# Antibody Recognition of a Phage Tail Protein

The target is a phage tail protein from Gammaproteobacteria, or possibly one domain of it: MFEEEKTITLNKPLVLGTGDAAQTWAEITLREPNAGEIAKAQVGAATDTDITINLASAVTKVPRRAIEQLCQRDLRTVGAFFGQISDAGALEAGQS

The starting antibody Fv, with its heavy chain (HC) and light chain (LC) each numbered sequentially, is: VH: QITLKESGPTLVKPTQTLTLTCTVSGFSLSFYGVHWIRQPPGKALEWLGVIYPKGGTEYNAAFMSRLTITKDNSKNQVVLTMNNMDPVDTATYYCARLRAFAFYIDYWGQGTLVTVSS VL: DIQMTQSPSSLSASVGDRVTITCKASQDIDIFVAWYQQKPGKAPKLLIYDASNRATGVPDRFSGSGYGTDFTFTISSLQPEDIATYFCQQDHTTVYTFGQGTKLEIK

A model of the two together, with the target as the first chain:
């Protein structure tokens, strides 16, 4: 069964800004992306990592430059969530 | 069922160009990258390169000057071209799928042995 | 390139035995090791990723651990169908590198 939503506690919090104005995320909540979000995430992406970052930003509404700060462990956890699309065969369905 | 299958010549003469085709089934090349990896007899596996869903490539620097990976999504084919073959390039060549949103290989082809000799 | 030194190169064990295979990386690769099984005449199969996570459908008897440079792969109770070559791979960098493999035989 595809997990519809997952809150991930980050090994390293994301931070934008400094001092009292800093915005911090100690966790992010992922959801299943729709087909439009998957297609848009590929636009301008040079690598598979870029696609993962784009999807995470889109579904969490966290700014991309904050998502870019994910440590590699957290990035792999995010990738594992989106990898459910592969496990459910959703990327293969109806494709040529 | 997810499969990858390597095909091409099993014998190549020195200086010739090797062309191997990886035919995939059960998944779309529009969503999955494909790696090429080889194993010389009695030696460790060597990563050659990868082609990503959008067509970008990365190559092992040791082979970069004579290696090209291309694909045709509509034919479910990824093609390895390796110029100027030498007997030291004798190996079993594998294609393998990059798991979506990940950094590791989840499925391998059976491999095809390519012998480079006169 | 990051070198992966795998040991032993071959191993013979009895059904029911605990089997341990090790890999050592030439530099710190955090947890970013995968382990593969390749049965004779068959395609390699992913067993373990990120040092300790079993891939989908992999039996509980297969496990992995490690951090930094020292990694261990274990079969807790060897089964007849586990005859294969096992190899580790680092994916910390885009230039994948592999251990030379451990050929496992049943006594």
């Amino acid at each position: 069964m595809f997990e519809e939503e997952k809150t991930i506690t980050l090994n390293k919090p994301l931070v934008l800004g400094t001092g009292d104005a800093a915005q911090t995320w100690a966790e992010i909540t992922l959801r299943e992306p729709n087909a439009g979000e998957i297609a848009k995430a590929q636009v301008g992406a040079a690598t598979d990592t870029d696609i993962t970052i784009n999807l995470a930003s889109a579904v969490t509404k966290v700014p991309r430059r904050a998502i870019e700060q994910l440590c590699q462990r957290d990035l792999r956890t995010v990738g594992a969530f989106f990898g459910q699309i592969s496990d459910a065969g959703a990327l293969e369905a109806g494709q040529s | 069922q997810i499969t990858l299958k390597e095909s091409g010549p099993t014998l190549v003469k020195p200086t010739q160009t090797l062309t191997l085709t990886c035919t995939v089934s059960g998944f779309s090349l529009s969503f999955y990258g494909v790696h090429w990896i080889r194993q010389p007899p009695g030696k460790a596996l060597e990563w050659l390169g990868v082609i990503y869903p959008k067509g970008g490539t990365e190559y092992n620097a040791a082979f970069m000057s004579r290696l090209t990976i291309t694909k045709d999504n509509s034919k479910n084919q990824v093609v390895l071209t390796m110029n100027n073959m030498d007997p030291v390039d004798t190996a079993t060549y594998y294609c393998a799928r990059l798991r979506a949103f990940a950094f590791y290989i989840d499925y391998w082809g059976q491999g095809t042995l390519v012998t480079v000799s006169s | 390139d990051i070198q992966m030194t795998q040991s032993p190169s071959s191993l013979s064990a009895s059904v029911g035995d605990r089997v341990t295979i090790t890999c050592k990386a030439s530099q710190d690769i955090d947890i970013f090791v995968a382990w593969y099984q390749q049965k004779p005449g068959k395609a390699p199969k992913l067993l373990i990723y990120d040092a300790s996570n079993r891939a989908t459908g992999v039996p509980d008897r297969f496990s992995g651990s490690g951090y930094g440079t020292d990694f261990t792969f274990t079969i807790s109770s060897l089964q007849p169908e586990d005859i294969a070559t096992y190899f580790c791979q680092q994916d910390h960098t885009t230039v994948y590198t592999f251990g030379q493999g451990t050929k496992l035989e049943i006594k």

Every structure and binding effect described here is computed, and none is measured.

## The third heavy-chain loop and its neighbours

The first round changes HC Ala100 to Thr and LC Asp30 to Gly, a pair predicted to be damaging. HC Ala100 grazes target Gly79, Gly83, Ser86 and Leu91, while LC Asp30 forms a salt bridge with target Arg73. The variant cannot be placed reliably on the target. A branched threonine may crowd the helix, and glycine cannot supply the charge, but the two effects are not separable. The starting sequence remains the working design.

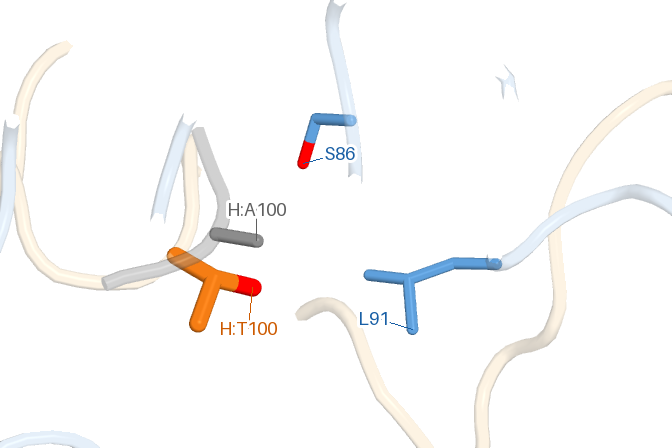
HC Ala100 to Thr is overlaid on the earlier pose near target Ser86 and Leu91, with the old side chain gray, the new one orange and target residues blue. Here and below, any dashes link polar atoms that lie close in one sampled model; the description keeps to bonds found in a majority of the models.

Changing HC Phe103 to Thr is predicted to be damaging. The phenylalanine ring rests against target Leu75 and Arg76. Although the new contacts are uncertain, a small, polar threonine probably cannot cover the leucine and the aliphatic stem of the arginine as the ring does. Phenylalanine stays.

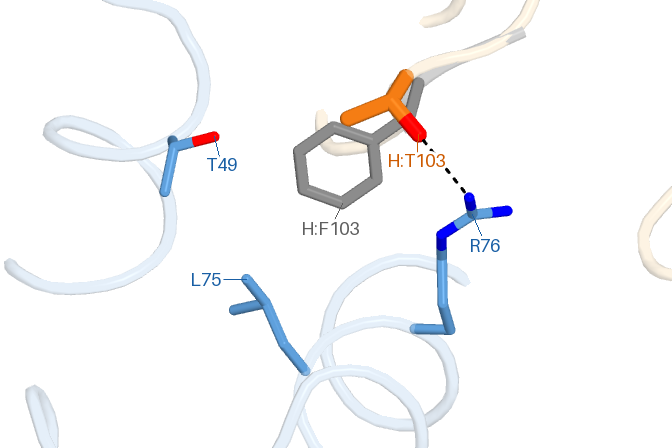
HC Phe103 to Thr is shown with target Thr49, Leu75 and Arg76.

In the first heavy-chain loop, HC Phe31 to His together with HC Gly33 to Ala is predicted to be tolerated. Histidine trades the phenylalanine's packing against target Leu91 for a hydrogen bond to target Gln95. Neither glycine nor alanine at HC position 33 holds a steady contact. Elsewhere, HC Phe101 gains a backbone hydrogen bond to target Asp48 and contact with target Ile51, while HC Ser28 loses target Gln95. The exchanges appear to balance, and neither change is kept.

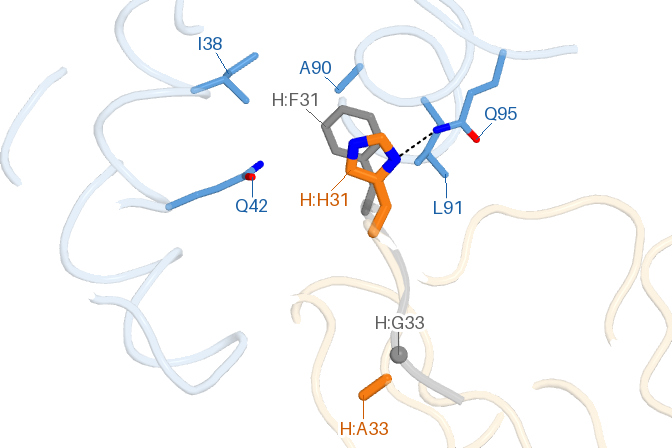
HC Phe31 to His and HC Gly33 to Ala appear with target Gln42, Leu91 and Gln95.

The conservative change of HC Arg99 to Lys is predicted to be tolerated. Both side chains form a salt bridge with target Asp87, which suggests that positive charge matters more here than the shape of the group carrying it. HC Phe101 also picks up target Ile51, but with no overall gain the working design retains arginine.

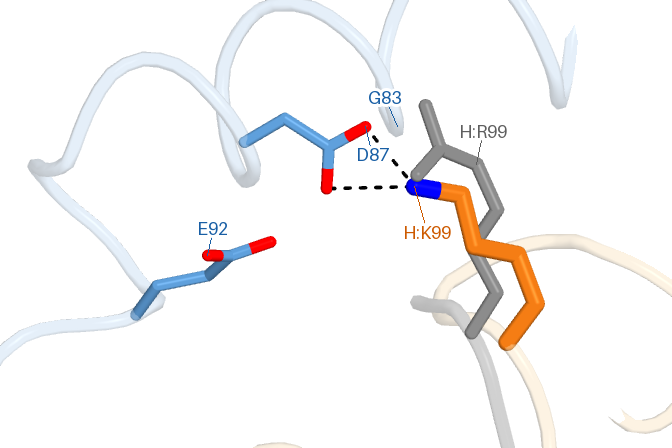
HC Arg99 to Lys is drawn with target Gly83, Asp87 and Glu92.

When HC Phe101 to Met accompanies LC Asp30 to Trp, the result is predicted to be damaging. HC Phe101 lies in a nonpolar patch formed by target Leu55, Gly79, Phe82 and Ile85. No dependable arrangement emerges for the variant, which is set aside. Flexible methionine may fill the patch less well than a ring, though losing the salt bridge to target Arg73 could equally account for the result.

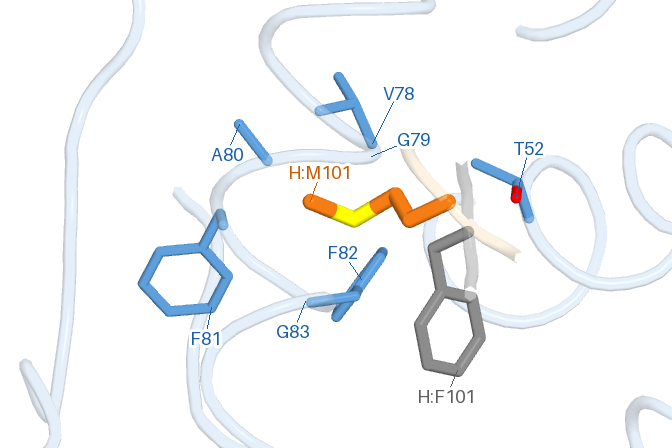
HC Phe101 to Met is superimposed on the earlier pose among target Thr52, Gly79, Phe82 and Gly83.

A round combining HC Arg99 to Lys with LC Phe32 to Leu is predicted to be damaging, and is not carried forward. The original residues engage target Asp87 and the target's Gln72, Arg73 and Arg76, respectively; their replacements' contacts are unresolved. Because lysine alone is tolerated, suspicion falls on leucine. An aromatic face can lie against arginines and interact with their charge in a way that an aliphatic side chain cannot.

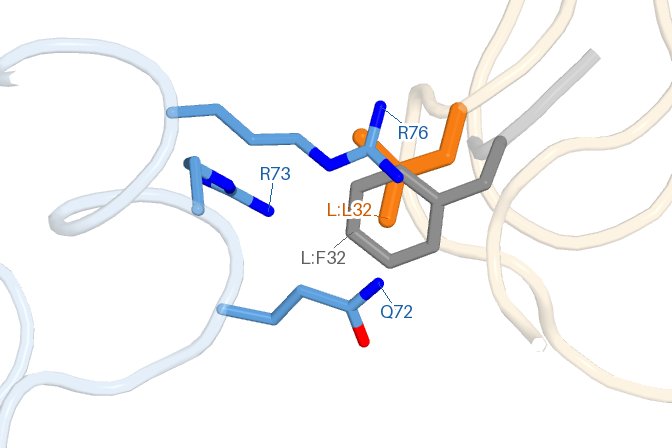
LC Phe32 to Leu is shown beside target Gln72, Arg73 and Arg76.

The adjacent changes HC Arg99 to His and HC Ala100 to Ile are predicted to be damaging. The modelled complex is too uncertain to read, but chemistry offers possible reasons. Histidine is shorter than arginine and mostly neutral, making it a poor partner for target Asp87. Isoleucine, like threonine earlier, puts a branched group where alanine already meets the target helix. Both changes are dropped.

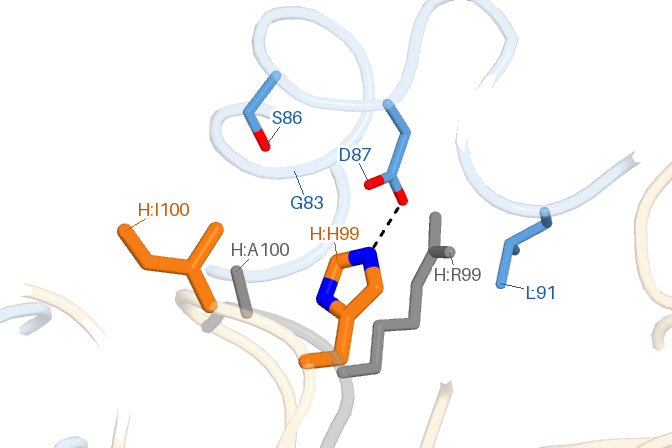
HC Arg99 to His and HC Ala100 to Ile appear with target Gly83, Ser86, Asp87 and Leu91.

## Polar side chains of the first and second loops

Pairing HC Tyr32 to Thr with LC Asp50 to Gln is predicted to be damaging. The tyrosine hydrogen-bonds to target Ser86 and Glu92 and lies against target Leu91 and Glu92, while the aspartate forms a salt bridge with target Arg76. Threonine lacks the reach and glutamine the charge. Either loss could matter, and the variant's placement is too doubtful to decide between them. The working design is unchanged.

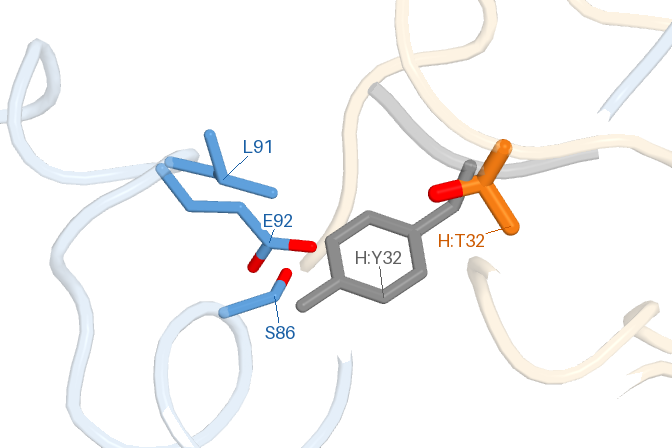
HC Tyr32 to Thr is drawn with target Ser86, Leu91 and Glu92.

On its own, LC Asp30 to Arg is predicted to be damaging and is discarded. It replaces the acidic partner of target Arg73 with a like charge. The new geometry is unclear, but lost attraction, perhaps with added repulsion, is a plausible cause.

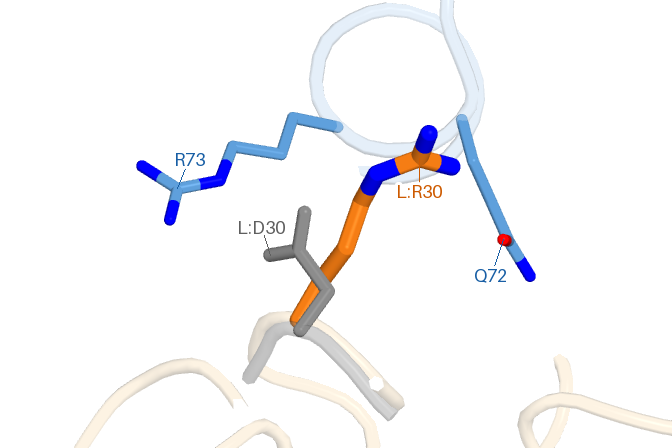
LC Asp30 to Arg is laid over the earlier pose beside target Gln72 and Arg73.

In the second heavy-chain loop, HC Lys54 to Arg is predicted to be tolerated. Lysine only brushes target Gln42 and Ala45, whereas arginine hydrogen-bonds to the backbone of target Ala45 and rests against target Ala46. The binder also shifts: HC Phe101 gains a backbone hydrogen bond to target Asp48 and contact with target Ile51, but HC Ser28 leaves target Gln95 and HC Phe103 leaves target Leu75. The local gain seems to be paid for elsewhere, and lysine remains.

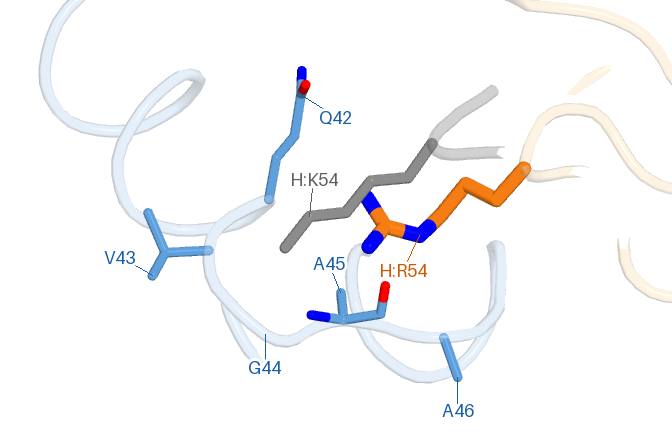
HC Lys54 to Arg is shown along the target stretch from Gln42 to Ala46.

The change of LC Asp30 to Gln is predicted to be damaging, so aspartate is retained. Glutamine's contacts cannot be assigned, but a neutral amide cannot reproduce the salt bridge to target Arg73. Repulsion is therefore not needed to explain a setback here. A preference for negative charge fits this result as well as the variants carrying glycine, tryptophan and arginine.

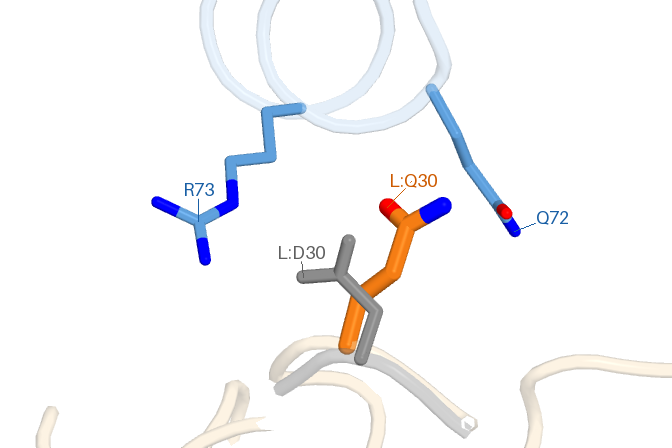
LC Asp30 to Gln is overlaid on the earlier pose with target Gln72 and Arg73.

## The heavy chain around target Asp48

Together, HC Phe31 to Tyr and HC Pro53 to Leu are predicted to be advantageous, and both enter the working design. Tyrosine gives up the packing against target Leu91 and only skims target Gln42, and HC Ser28 loses target Gln95. Leucine, however, settles against target Asp48 and Ile51, where proline only just reaches the aspartate. The contacts point to leucine's larger nonpolar surface as a possible source of the gain, but neither change is tested alone.

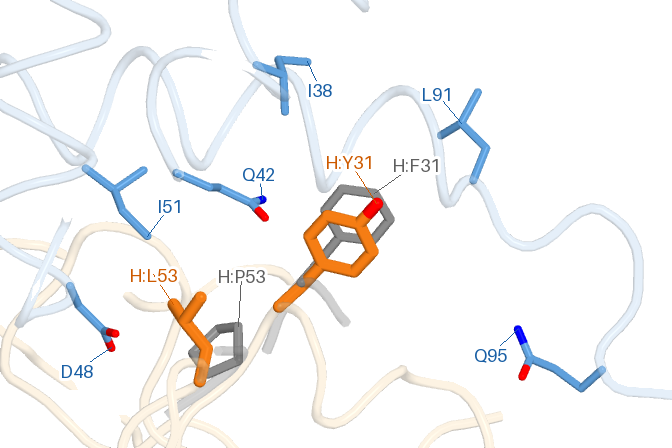
HC Phe31 to Tyr and HC Pro53 to Leu appear with target Gln42, Asp48, Ile51 and Leu91.

Against this new working design, HC Leu98 to Glu is predicted to be damaging. Leucine makes only glancing contact with target Asp48, and the variant has no trustworthy placement. Glutamate would probably bring like charges together, and may also be costly to shield from water. Leucine stays, showing that even a marginal contact can come with chemical constraints.

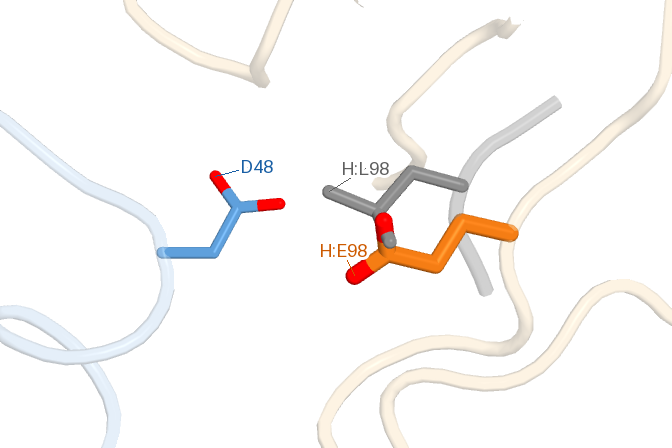
HC Leu98 to Glu is drawn with target Asp48.

## The light chain at target Gln72, Arg73 and Arg76

Combining LC Phe32 to Asp with LC His92 to Asn is predicted to be severely damaging. The phenylalanine spans target Gln72, Arg73 and Arg76, and the histidine hydrogen-bonds to target Gln72. An acid might seem suited to the arginines, but aspartate offers little of the ring's surface, and asparagine may not preserve the hydrogen bond. With the new contacts unknown, neither change can be singled out, and both are rejected.

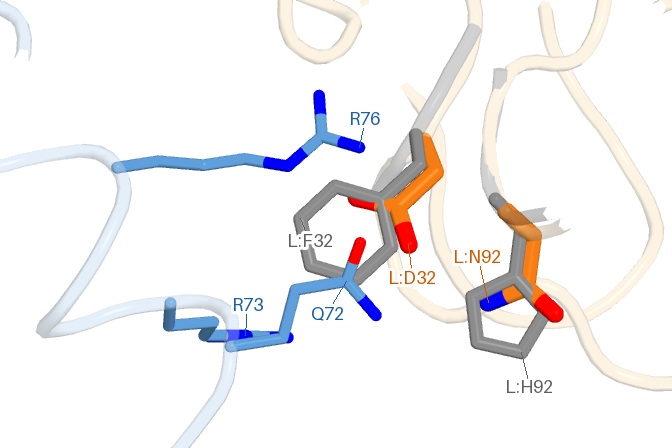
LC Phe32 to Asp and LC His92 to Asn are superimposed on the earlier pose with target Gln72, Arg73 and Arg76.

For LC Phe32 to Glu with LC Asp50 to Tyr, the effect is again predicted to be severely damaging. The pair removes both the ring lying against the target arginines and a salt bridge to target Arg76, and yields no credible bound arrangement. An acid and an aromatic ring are still present, but in exchanged places, so their exact positions seem to matter. Neither change is adopted.

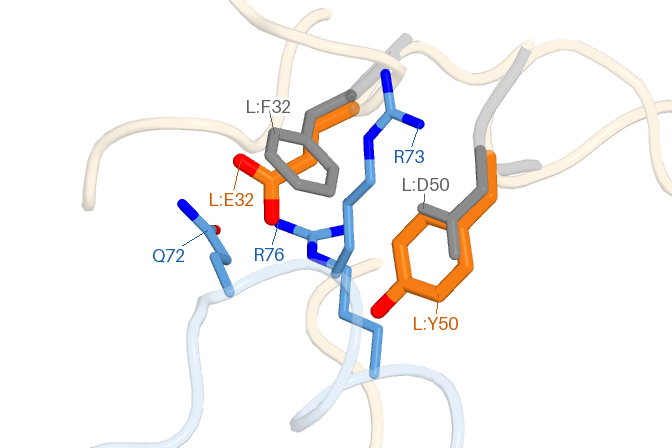
LC Phe32 to Glu and LC Asp50 to Tyr are laid over the earlier pose with target Gln72, Arg73 and Arg76.

## The first heavy-chain loop

Changing HC Gly33 to Ser is predicted to be strongly advantageous, and serine joins the working design. Glycine by now makes faint contact with target Asp48; serine hydrogen-bonds to it through both backbone and side chain. HC Tyr32 also recovers its hydrogen bond and packing with target Glu92, while LC Ile31 loses contact with target Arg73. A small hydroxyl donor suits a nearby carboxylate and probably explains the gain. Alanine, which lacks that group, brings no evident benefit in the earlier round, although its sequence context differs.

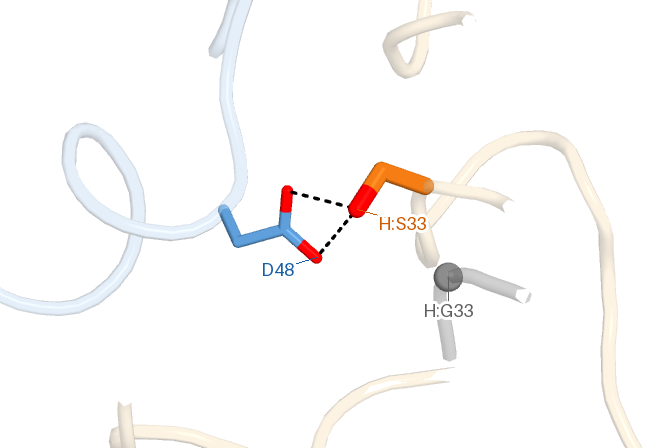
HC Gly33 to Ser is shown with target Asp48.

## The interface as a whole

The best design overall carries HC Phe31 to Tyr, HC Gly33 to Ser and HC Pro53 to Leu: VH: QITLKESGPTLVKPTQTLTLTCTVSGFSLSYYSVHWIRQPPGKALEWLGVIYLKGGTEYNAAFMSRLTITKDNSKNQVVLTMNNMDPVDTATYYCARLRAFAFYIDYWGQGTLVTVSS VL: DIQMTQSPSSLSASVGDRVTITCKASQDIDIFVAWYQQKPGKAPKLLIYDASNRATGVPDRFSGSGYGTDFTFTISSLQPEDIATYFCQQDHTTVYTFGQGTKLEIK

It is predicted to be far better than the starting design, with moderate confidence in the modelled interface.

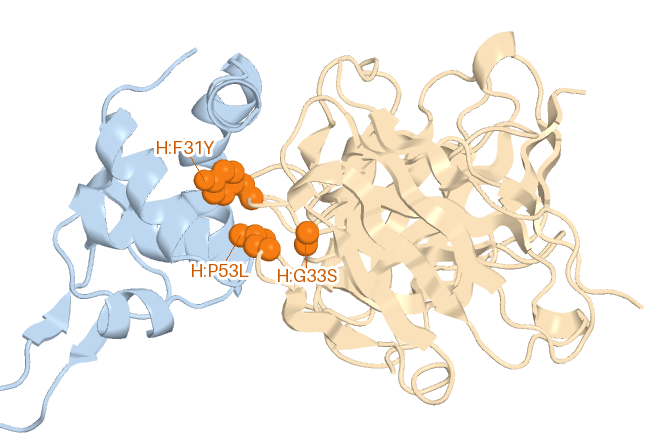
The final complex shows the target in pale blue and the binder in pale orange, with side chains that differ from the start as orange spheres.

Around target Asp48, the predictions favor a small hydrogen-bond donor at HC position 33 and leucine over an acid at HC position 98. They also favor HC Tyr31 and HC Leu53 as a pair. In the final model, the tyrosine meets target Gln42 and Gln95, and the leucine lies along target Ala45 to Asp48 and against target Ile51.

Along the target helices, the favored pattern combines rings with complementary charges. HC Phe101 covers the nonpolar patch around target Leu55 and Phe82, HC Phe103 meets target Leu75 and Arg76, HC Tyr32 engages target Leu91 and Glu92, and LC Phe32 spans the target arginines. LC Asp30 pairs with target Arg73, LC Asp50 and LC Asp91 pair with target Arg76, and LC His92 hydrogen-bonds to target Gln72. Either arginine or lysine at HC position 99 serves target Asp87.

The predictions most directly discourage neutralizing or reversing LC Asp30, replacing HC Phe103 with a small polar residue, and placing an acid at HC position 98. Paired changes also argue, less conclusively, against branching at HC position 100 and against giving up the rings of HC Tyr32, HC Phe101 and especially LC Phe32.